# Tuning a minibinder against transthyretin-like protein 2

The target was transthyretin-like protein 2 from Ascaridoidea.

Target sequence: MNAIVSGLVVVFSMCNLVDGREQCVGASGRLLCHGMPAIGVSVILWDYDMPFKDDLMAMTMTDTHGAFTLAGSTDEYTIIEPHLAIYKKCWNANACFPDIVIEVPEEFITDGKIPWRYYQLDREICDT

Starting binder sequence: RNHDNRSFRLLPLPNGRDFIALSIYQLNDDELGVSVQMADGGDVSDDDVDVALDYFDDEGYELAEVEERRPRKVILRLRRIQ

Predicted complex (target, then binder):
Amino acid sequence: MNAIVSGLVVVFSMCNLVDGREQCVGASGRLLCHGMPAIGVSVILWDYDMPFKDDLMAMTMTDTHGAFTLAGSTDEYTIIEPHLAIYKKCWNANACFPDIVIEVPEEFITDGKIPWRYYQLDREICDT
Amino acid sequence: RNHDNRSFRLLPLPNGRDFIALSIYQLNDDELGVSVQMADGGDVSDDDVDVALDYFDDEGYELAEVEERRPRKVILRLRRIQ
Repeated sequence: MNAIVSGLVVVFSMCNLVDGREQCVGASGRLLCHGMPAIGVSVILWDYDMPFKDDLMAMTMTDTHGAFTLAGSTDEYTIIEPHLAIYKKCWNANACFPDIVIEVPEEFITDGKIPWRYYQLDREICDT
Repeated sequence: RNHDNRSFRLLPLPNGRDFIALSIYQLNDDELGVSVQMADGGDVSDDDVDVALDYFDDEGYELAEVEERRPRKVILRLRRIQ
């Protein structure tokens, strides 16, 4: 029993290095610019991966109240590295750069396809 | 600088509705690794890749190699134009 159980546990621990797993992140909140709703702001959830193989997990835009919600999942063998990229203005440029990139804390990563809880981000993105 | 090697771009397409999402990694002083994806999660067309390549040509980089091509994700290696 012990050798089989120990071998299974060791094999399971070692095999976890090659198994992918579905992981998901949800984020929601309200973005403000100078105290007013930041409308039409693009919010992208990225999974950092090595090298230059980052996965786009989700994208959304803030509504007329500055509110957003998004969730995305990806299949990766190690714990994912989710980040939110916030693009204040995108419509008048050939290319848009994120003004803010925020790491989502690990405790908001859920195994599976449905976030157990959402990372709450309420933020003034235009300092005066 | 580890986070400085990574940057992101959204390229608005002329239809005013769609975006190309770029993840850009500085491999060294002369080369970039680039992930090309559509913001809506759709397939990346050859025309979408051409838009990205035109953007990088204006930035002084040319295509060195298409590292991977999947329906929804294209990985490019770019080199600084001498």

Every structure and every change in binding described here was computed, not measured.

## Design 1: Ala21Ile, Ser23Tyr

Substituting Ala21Ile and Ser23Tyr in the binder's second strand was predicted to impair binding severely. Both original residues had rested against the target's Trp46, and Ser23 had also hydrogen-bonded to target Asp54. The new complex could not be placed reliably, so its contacts were unknown, though the larger side chains may have crowded Trp46. The starting design remained the running best.

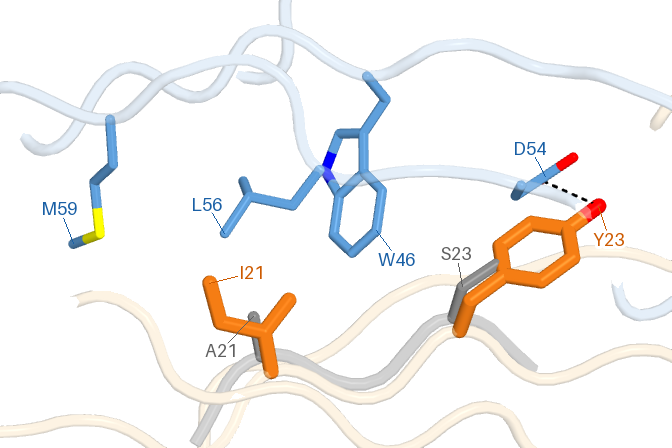
Ala21Ile and Ser23Tyr near target Trp46 and Asp54, with old side chains gray, new ones orange and target residues blue. Dashes in these pictures mark polar contacts in a single prediction; some don't hold up in repeat predictions, and the text doesn't count them.

## Design 2: Leu22Phe, Ser35Val, Met38Val

With Leu22Phe, Ser35Val and Met38Val, the binder was less likely to bind, by the model. Lacking a hydroxyl, Val35 in the third strand traded serine's hydrogen bond to the target's Asp54 backbone for contact with target Phe52. Positions 22 and 38 were marginal to the interface before and after, making that lost bond a plausible cause. All three substitutions were dropped.

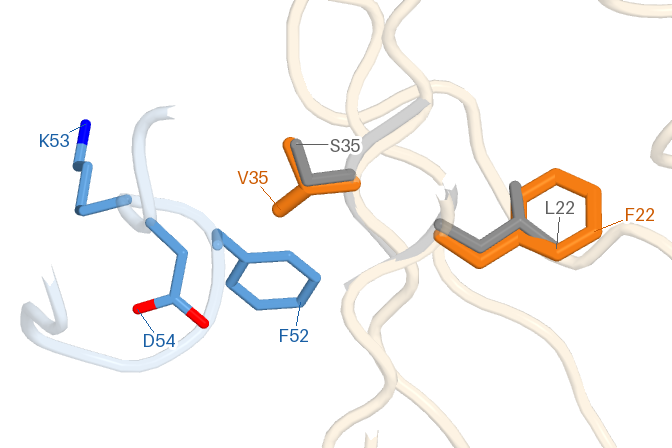
Ser35Val and Leu22Phe, shown with target Phe52, Lys53 and Asp54.

## Design 3: Phe8Asp, Gly33Leu

Phe8Asp and Gly33Leu left predicted binding about level. In the binder's opening loop, Asp8 kept phenylalanine's contacts with target Trp46 and Pro98, lost Tyr48 and hydrogen-bonded to Tyr87. Leu33 reached target Phe52, while binder Leu27 lost touch with it. Gains and losses may have cancelled, and neither substitution was kept.

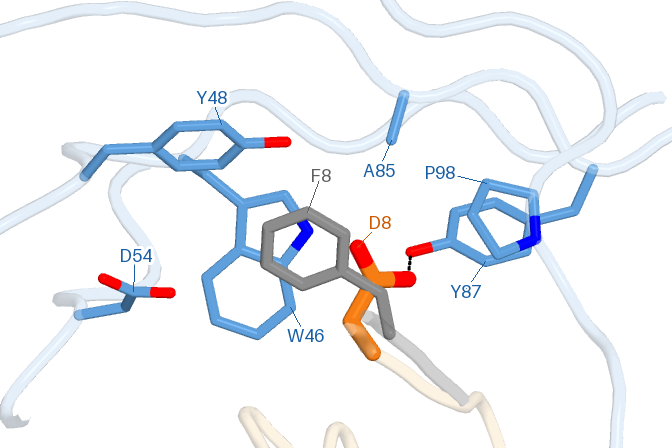
Phe8Asp among target Trp46, Tyr48, Tyr87 and Pro98.

## Design 4: Pro12Arg, Gln37His

The pair Pro12Arg and Gln37His was predicted to improve binding. Pro12, in the first strand, had leaned on target Cys96. Arg12 formed a backbone-to-backbone hydrogen bond with target Asn94, bonded to the Cys90 backbone and touched Ala93. Unlike proline, arginine has a backbone NH and a long side chain that donates hydrogen bonds.

In the third strand, His37 gave up glutamine's bond to the target's Asp54 backbone but kept the one to Leu56, adding contacts with Trp46 and Asp55. Either substitution could have driven the gain, and both entered the new running best.

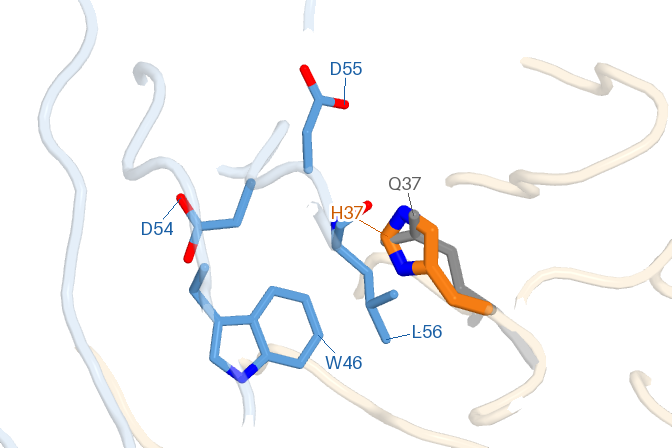
Gln37His beside target Trp46, Asp54, Asp55 and Leu56.

## Design 5: Phe8Tyr, His37Phe, Ala39Val

Combining Phe8Tyr, His37Phe and Ala39Val impaired predicted binding. Tyr8 added hydrogen bonds to target Tyr48 and Asp54, and Val39 stayed peripheral. Phe37 touched the same residues as histidine but had no ring nitrogen to bond to the target's Leu56 backbone. Binder Ser35 also lost its bond to Asp54. These backbone bonds may have been worth more than the new ones, and the running best stood.

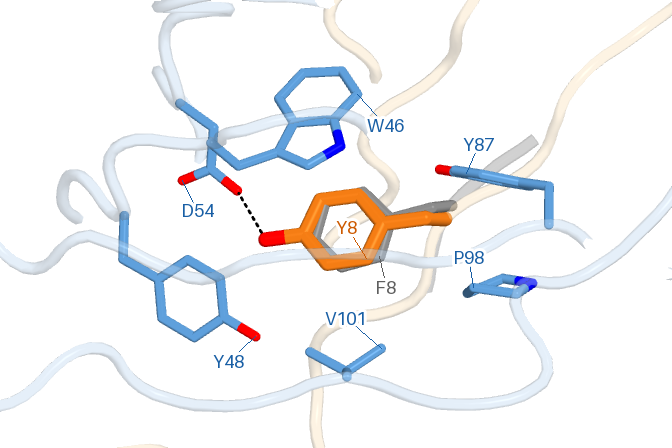
Phe8Tyr with target Trp46, Tyr48, Asp54 and Pro98.

## Design 6: Leu10Phe, Arg12His, Glu67Asn

Leu10Phe, Arg12His and Glu67Asn made the binder far less likely to bind, by the model. Phe10 touched more of the target than leucine had, adding Met59 and Cys90, but binder His37 lost contact with Trp46. His12 kept the backbone pairing with target Asn94 while losing arginine's reach to Cys90 and Ala93. Asn67 still met target Phe52. Crowding at position 10 or the shorter side chain at 12 could have been responsible. None was retained.

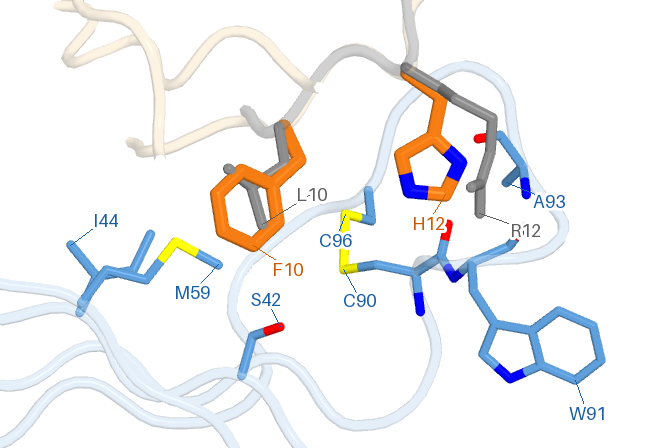
Leu10Phe and Arg12His near target Ile44, Met59, Cys90 and Ala93.

## Design 7: Arg1Tyr, Arg6Trp

A steep fall in predicted binding followed Arg1Tyr and Arg6Trp, both in the opening loop. Arg6 had formed a salt bridge with target Asp54 and a hydrogen bond to the Asp49 backbone. Trp6 still touched Tyr48 and hydrogen-bonded to Asp54, but lost both of those links. Tyr1 shifted from target Glu103 to Tyr48 and His83. Removing positive charge beside an acidic loop probably hurt, and both arginines stayed.

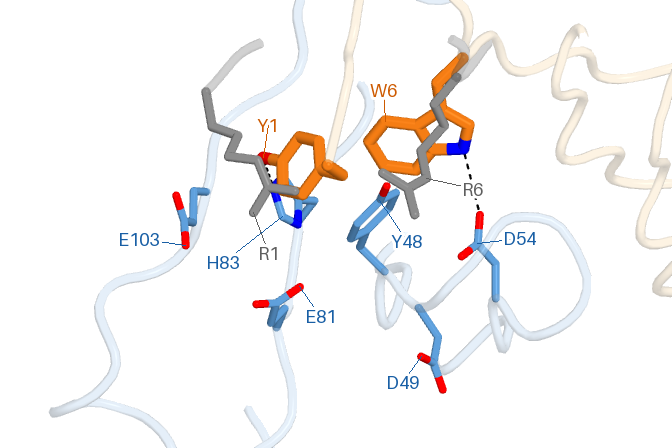
Arg6Trp and Arg1Tyr with target Tyr48, Asp49, Asp54, His83 and Glu103.

## Design 8: Leu10Met, Ile75Val

Leu10Met with Ile75Val made little difference to predicted binding. Met10 preserved leucine's contacts with target Ile44 and Tyr87 and its backbone pairing with Cys96, and also reached Ser42. Val75, in the fifth strand, met target Phe52 and Lys53 as isoleucine had. These conservative hydrophobic swaps were not carried forward.

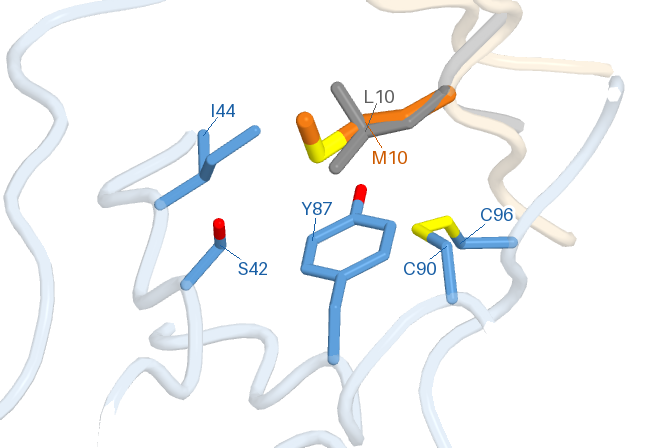
Leu10Met beside target Ser42, Ile44, Tyr87 and Cys96.

## Design 9: Ser35Lys, His37Leu

Ser35Lys and His37Leu were predicted to impair binding sharply. Lys35 kept the bond to the target's Asp54 backbone and added one to that of Phe52. Leu37, however, only grazed Trp46 and Leu56, without histidine's hydrogen bond. Binder Ser23 also lost Trp46, and Phe8 lost Pro98 and Val101, suggesting a wider loosening of the fit. Both substitutions were discarded.

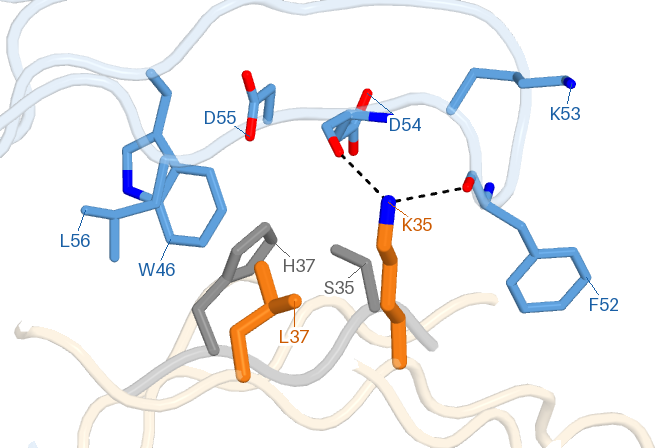
Ser35Lys and His37Leu with target Trp46, Phe52, Asp54 and Leu56.

## Design 10: Tyr25Ile, His37Gln

By the model, Tyr25Ile and His37Gln left the binder less likely to bind. Ile25, in the second strand, kept tyrosine's contact with target Phe52 but lost Pro51. Restoring Gln37 gave backbone bonds to target Asp54 and Leu56 at the expense of the Trp46 contact. This fitted the idea that histidine offered both a ring and hydrogen bonding, although Ile25 could also explain the decline. The running best was unchanged.

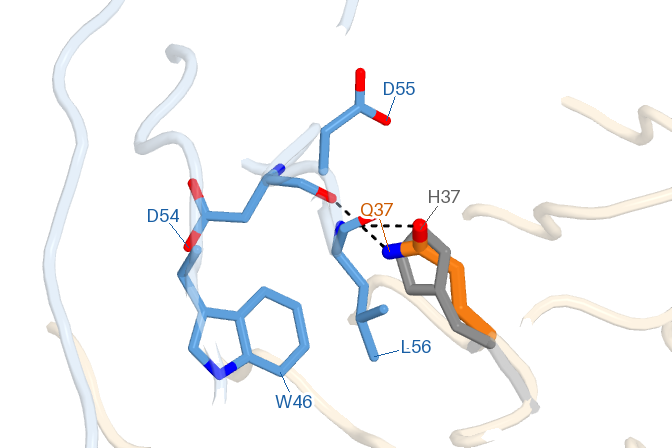
His37Gln next to target Trp46, Asp54, Asp55 and Leu56.

## Design 11: Leu10Met, Tyr25Gln

Predicted binding improved with Leu10Met and Tyr25Gln. The contacts offered no explanation: Met10 met target Ile44, Tyr87 and Cys96 as before, and Gln25 took over tyrosine's place against Pro51 and Phe52. Met10 had brought no gain in design 8, hinting at a role for Gln25, but neither was tested alone. This became the running best.

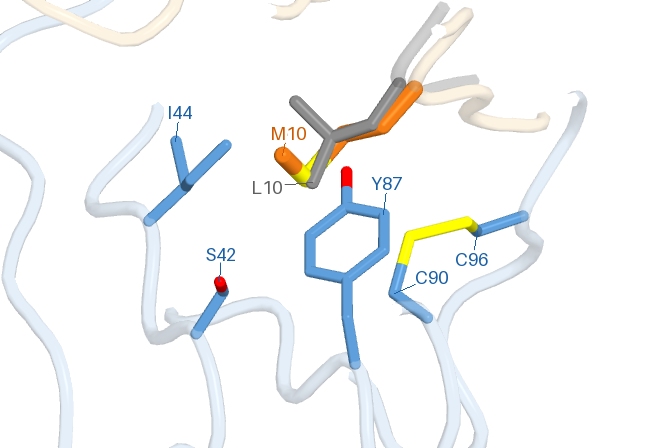
Leu10Met with target Ile44, Tyr87 and Cys96.

## Design 12: His3Tyr, Arg77Phe

His3Tyr and Arg77Phe were predicted to impair binding. In the opening loop, His3 had touched target Tyr48, whereas Tyr3 found no lasting partner. Phe77, in the fifth strand, made the firm contact with target Phe52 that arginine had not, but binder Glu67 lost its own. The extra ring apparently did not cover the losses, and neither substitution was kept.

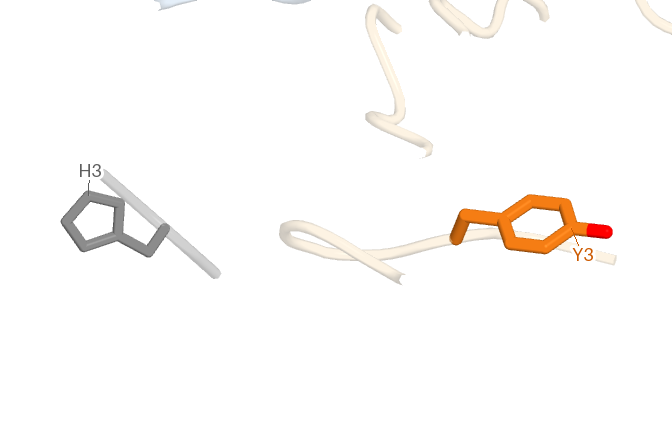
His3Tyr, with the old binder laid onto the new pose and no target residue close enough to draw.

## Design 13: Arg6Met, Gly33Trp

The binder carrying Arg6Met and Gly33Trp was much less likely to bind, by the model. Met6 left target Tyr48, Asp49 and Asp54 for Phe97, forfeiting the salt bridge. Trp33 lay against target Phe52 and Lys53 and bonded to the Phe52 backbone, while binder Glu67 and Ile75 lost Phe52. The echo of design 7 pointed to Arg6, though tryptophan's bulk may have contributed. Both substitutions were dropped.

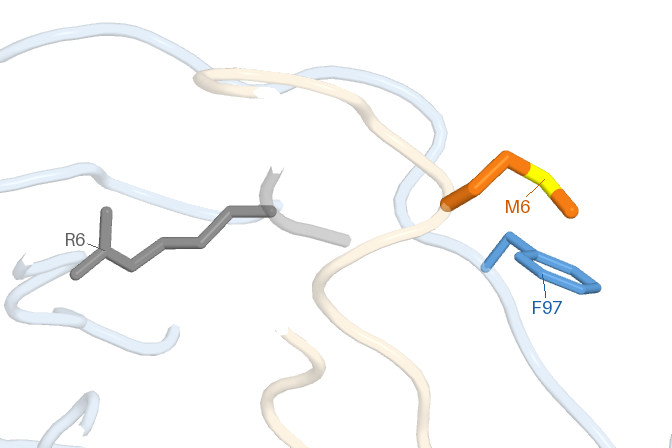
Arg6Met near target Phe97, with the old binder laid onto the new pose.

## Design 14: Phe19Tyr, Ala21Gly, Leu22Phe

Phe19Tyr, Ala21Gly and Leu22Phe, all in the second strand, greatly impaired predicted binding. Tyr19 lost phenylalanine's contact with target Cys90, and binder Arg12 lost its bonds to the Cys90 and Ala93 backbones. Without alanine's methyl group, Gly21 only brushed target Trp46, while position 22 stayed marginal. Both anchoring sites seemed to have loosened, and the running best stood.

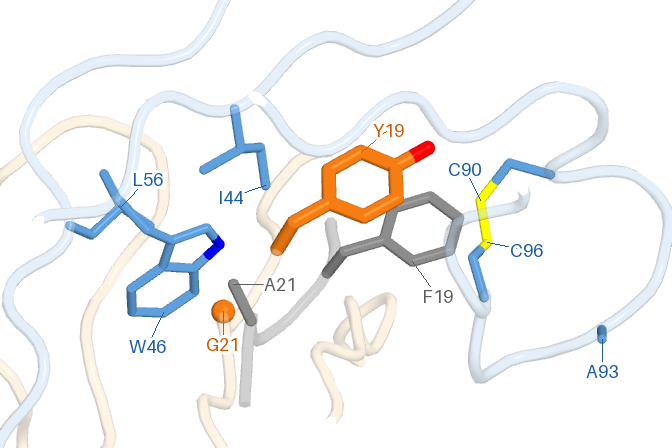
Ala21Gly and Phe19Tyr with target Trp46, Leu56, Cys90 and Cys96.

## Design 15: Arg9Pro, Phe19Trp, Glu65Ser

Arg9Pro, Phe19Trp and Glu65Ser made the binder more likely to bind, by the model. Trp19 extended phenylalanine's contact with target Cys90 to Cys96, as suits a broad ring over nonpolar side chains. Pro9 still touched target Phe97 and may have stiffened the loop, where binder Phe8 gained a backbone hydrogen bond to target Tyr87. Position 65 stayed off the interface. Their contributions could not be separated, and all three joined the running best.

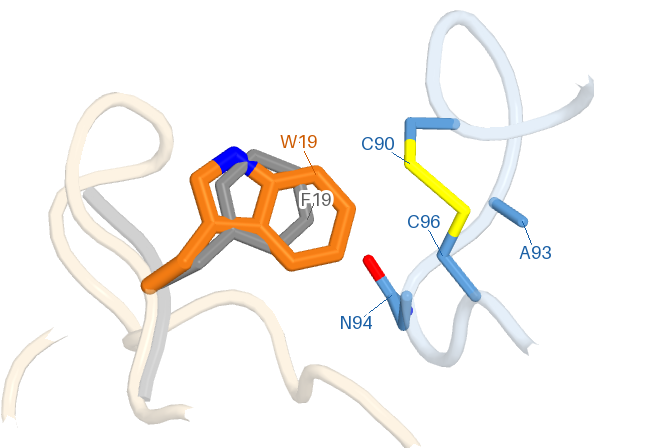
Phe19Trp beside target Cys90, Ala93, Asn94 and Cys96.

## Design 16: Asp58Arg, Ile75Val

Asp58Arg and Ile75Val left predicted binding essentially unchanged. Position 58, in the binder's helix, had no lasting target contact with either charge. Val75 kept target Phe52 and added Lys53, without evident benefit. Neither substitution was adopted.

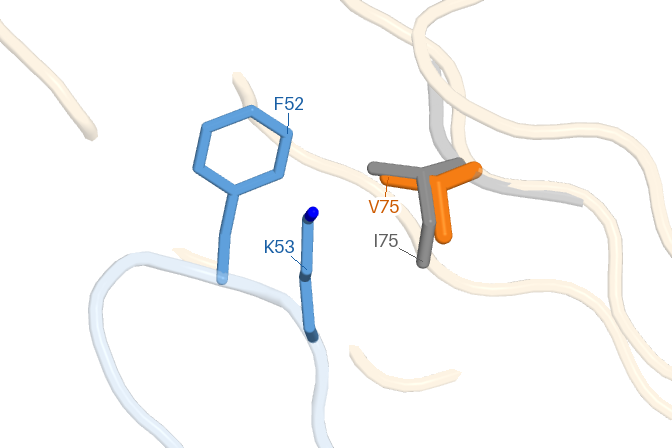
Ile75Val with target Phe52 and Lys53.

## The final binder

Design 15 was the overall best, with a confidently modelled interface and far better predicted binding than the start. It carried Arg9Pro, Leu10Met, Pro12Arg, Phe19Trp, Tyr25Gln, Gln37His and Glu65Ser.

Final sequence: RNHDNRSFPMLRLPNGRDWIALSIQQLNDDELGVSVHMADGGDVSDDDVDVALDYFDDEGYELASVEERRPRKVILRLRRIQ

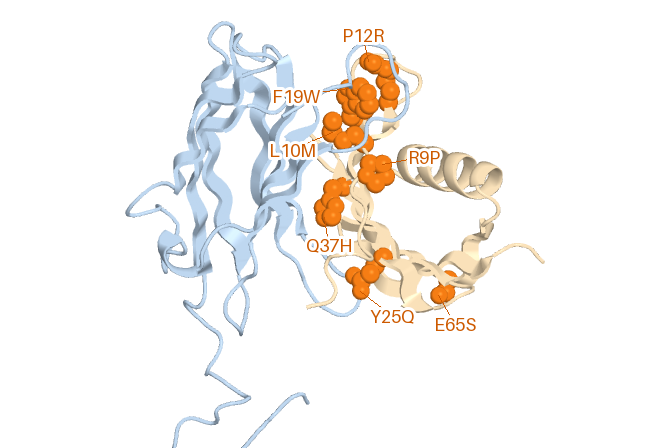
The final complex, with the target pale blue, the binder pale orange and side chains that differ from the start as orange spheres.

## What the target wants

Because substitutions came in groups, these preferences were inferences. Along the target's Cys90 to Cys96 loop, the predictions favored backbone pairing through binder positions 10 and 12, with methionine or leucine at 10, arginine at 12 and tryptophan at 19.

Around target Trp46 and the Asp54 to Leu56 stretch, they favored the small Ala21 and Ser23, the hydrogen-bonding Ser35 and the polar ring of His37. Binder Arg6, Lys73 and Glu68 supplied opposite charges to target Asp54, Asp55 and Lys53, respectively. Near target Phe52, glutamine suited position 25, and either isoleucine or valine suited 75.

The predictions argued against removing the charge at 6, enlarging 21 and 23 together, putting glycine at 21 alongside tyrosine at 19, or placing nonpolar residues at 35 or 37. Designs that added aromatic bulk at 10, 33 or 77 gained local contacts yet were all predicted to bind less well.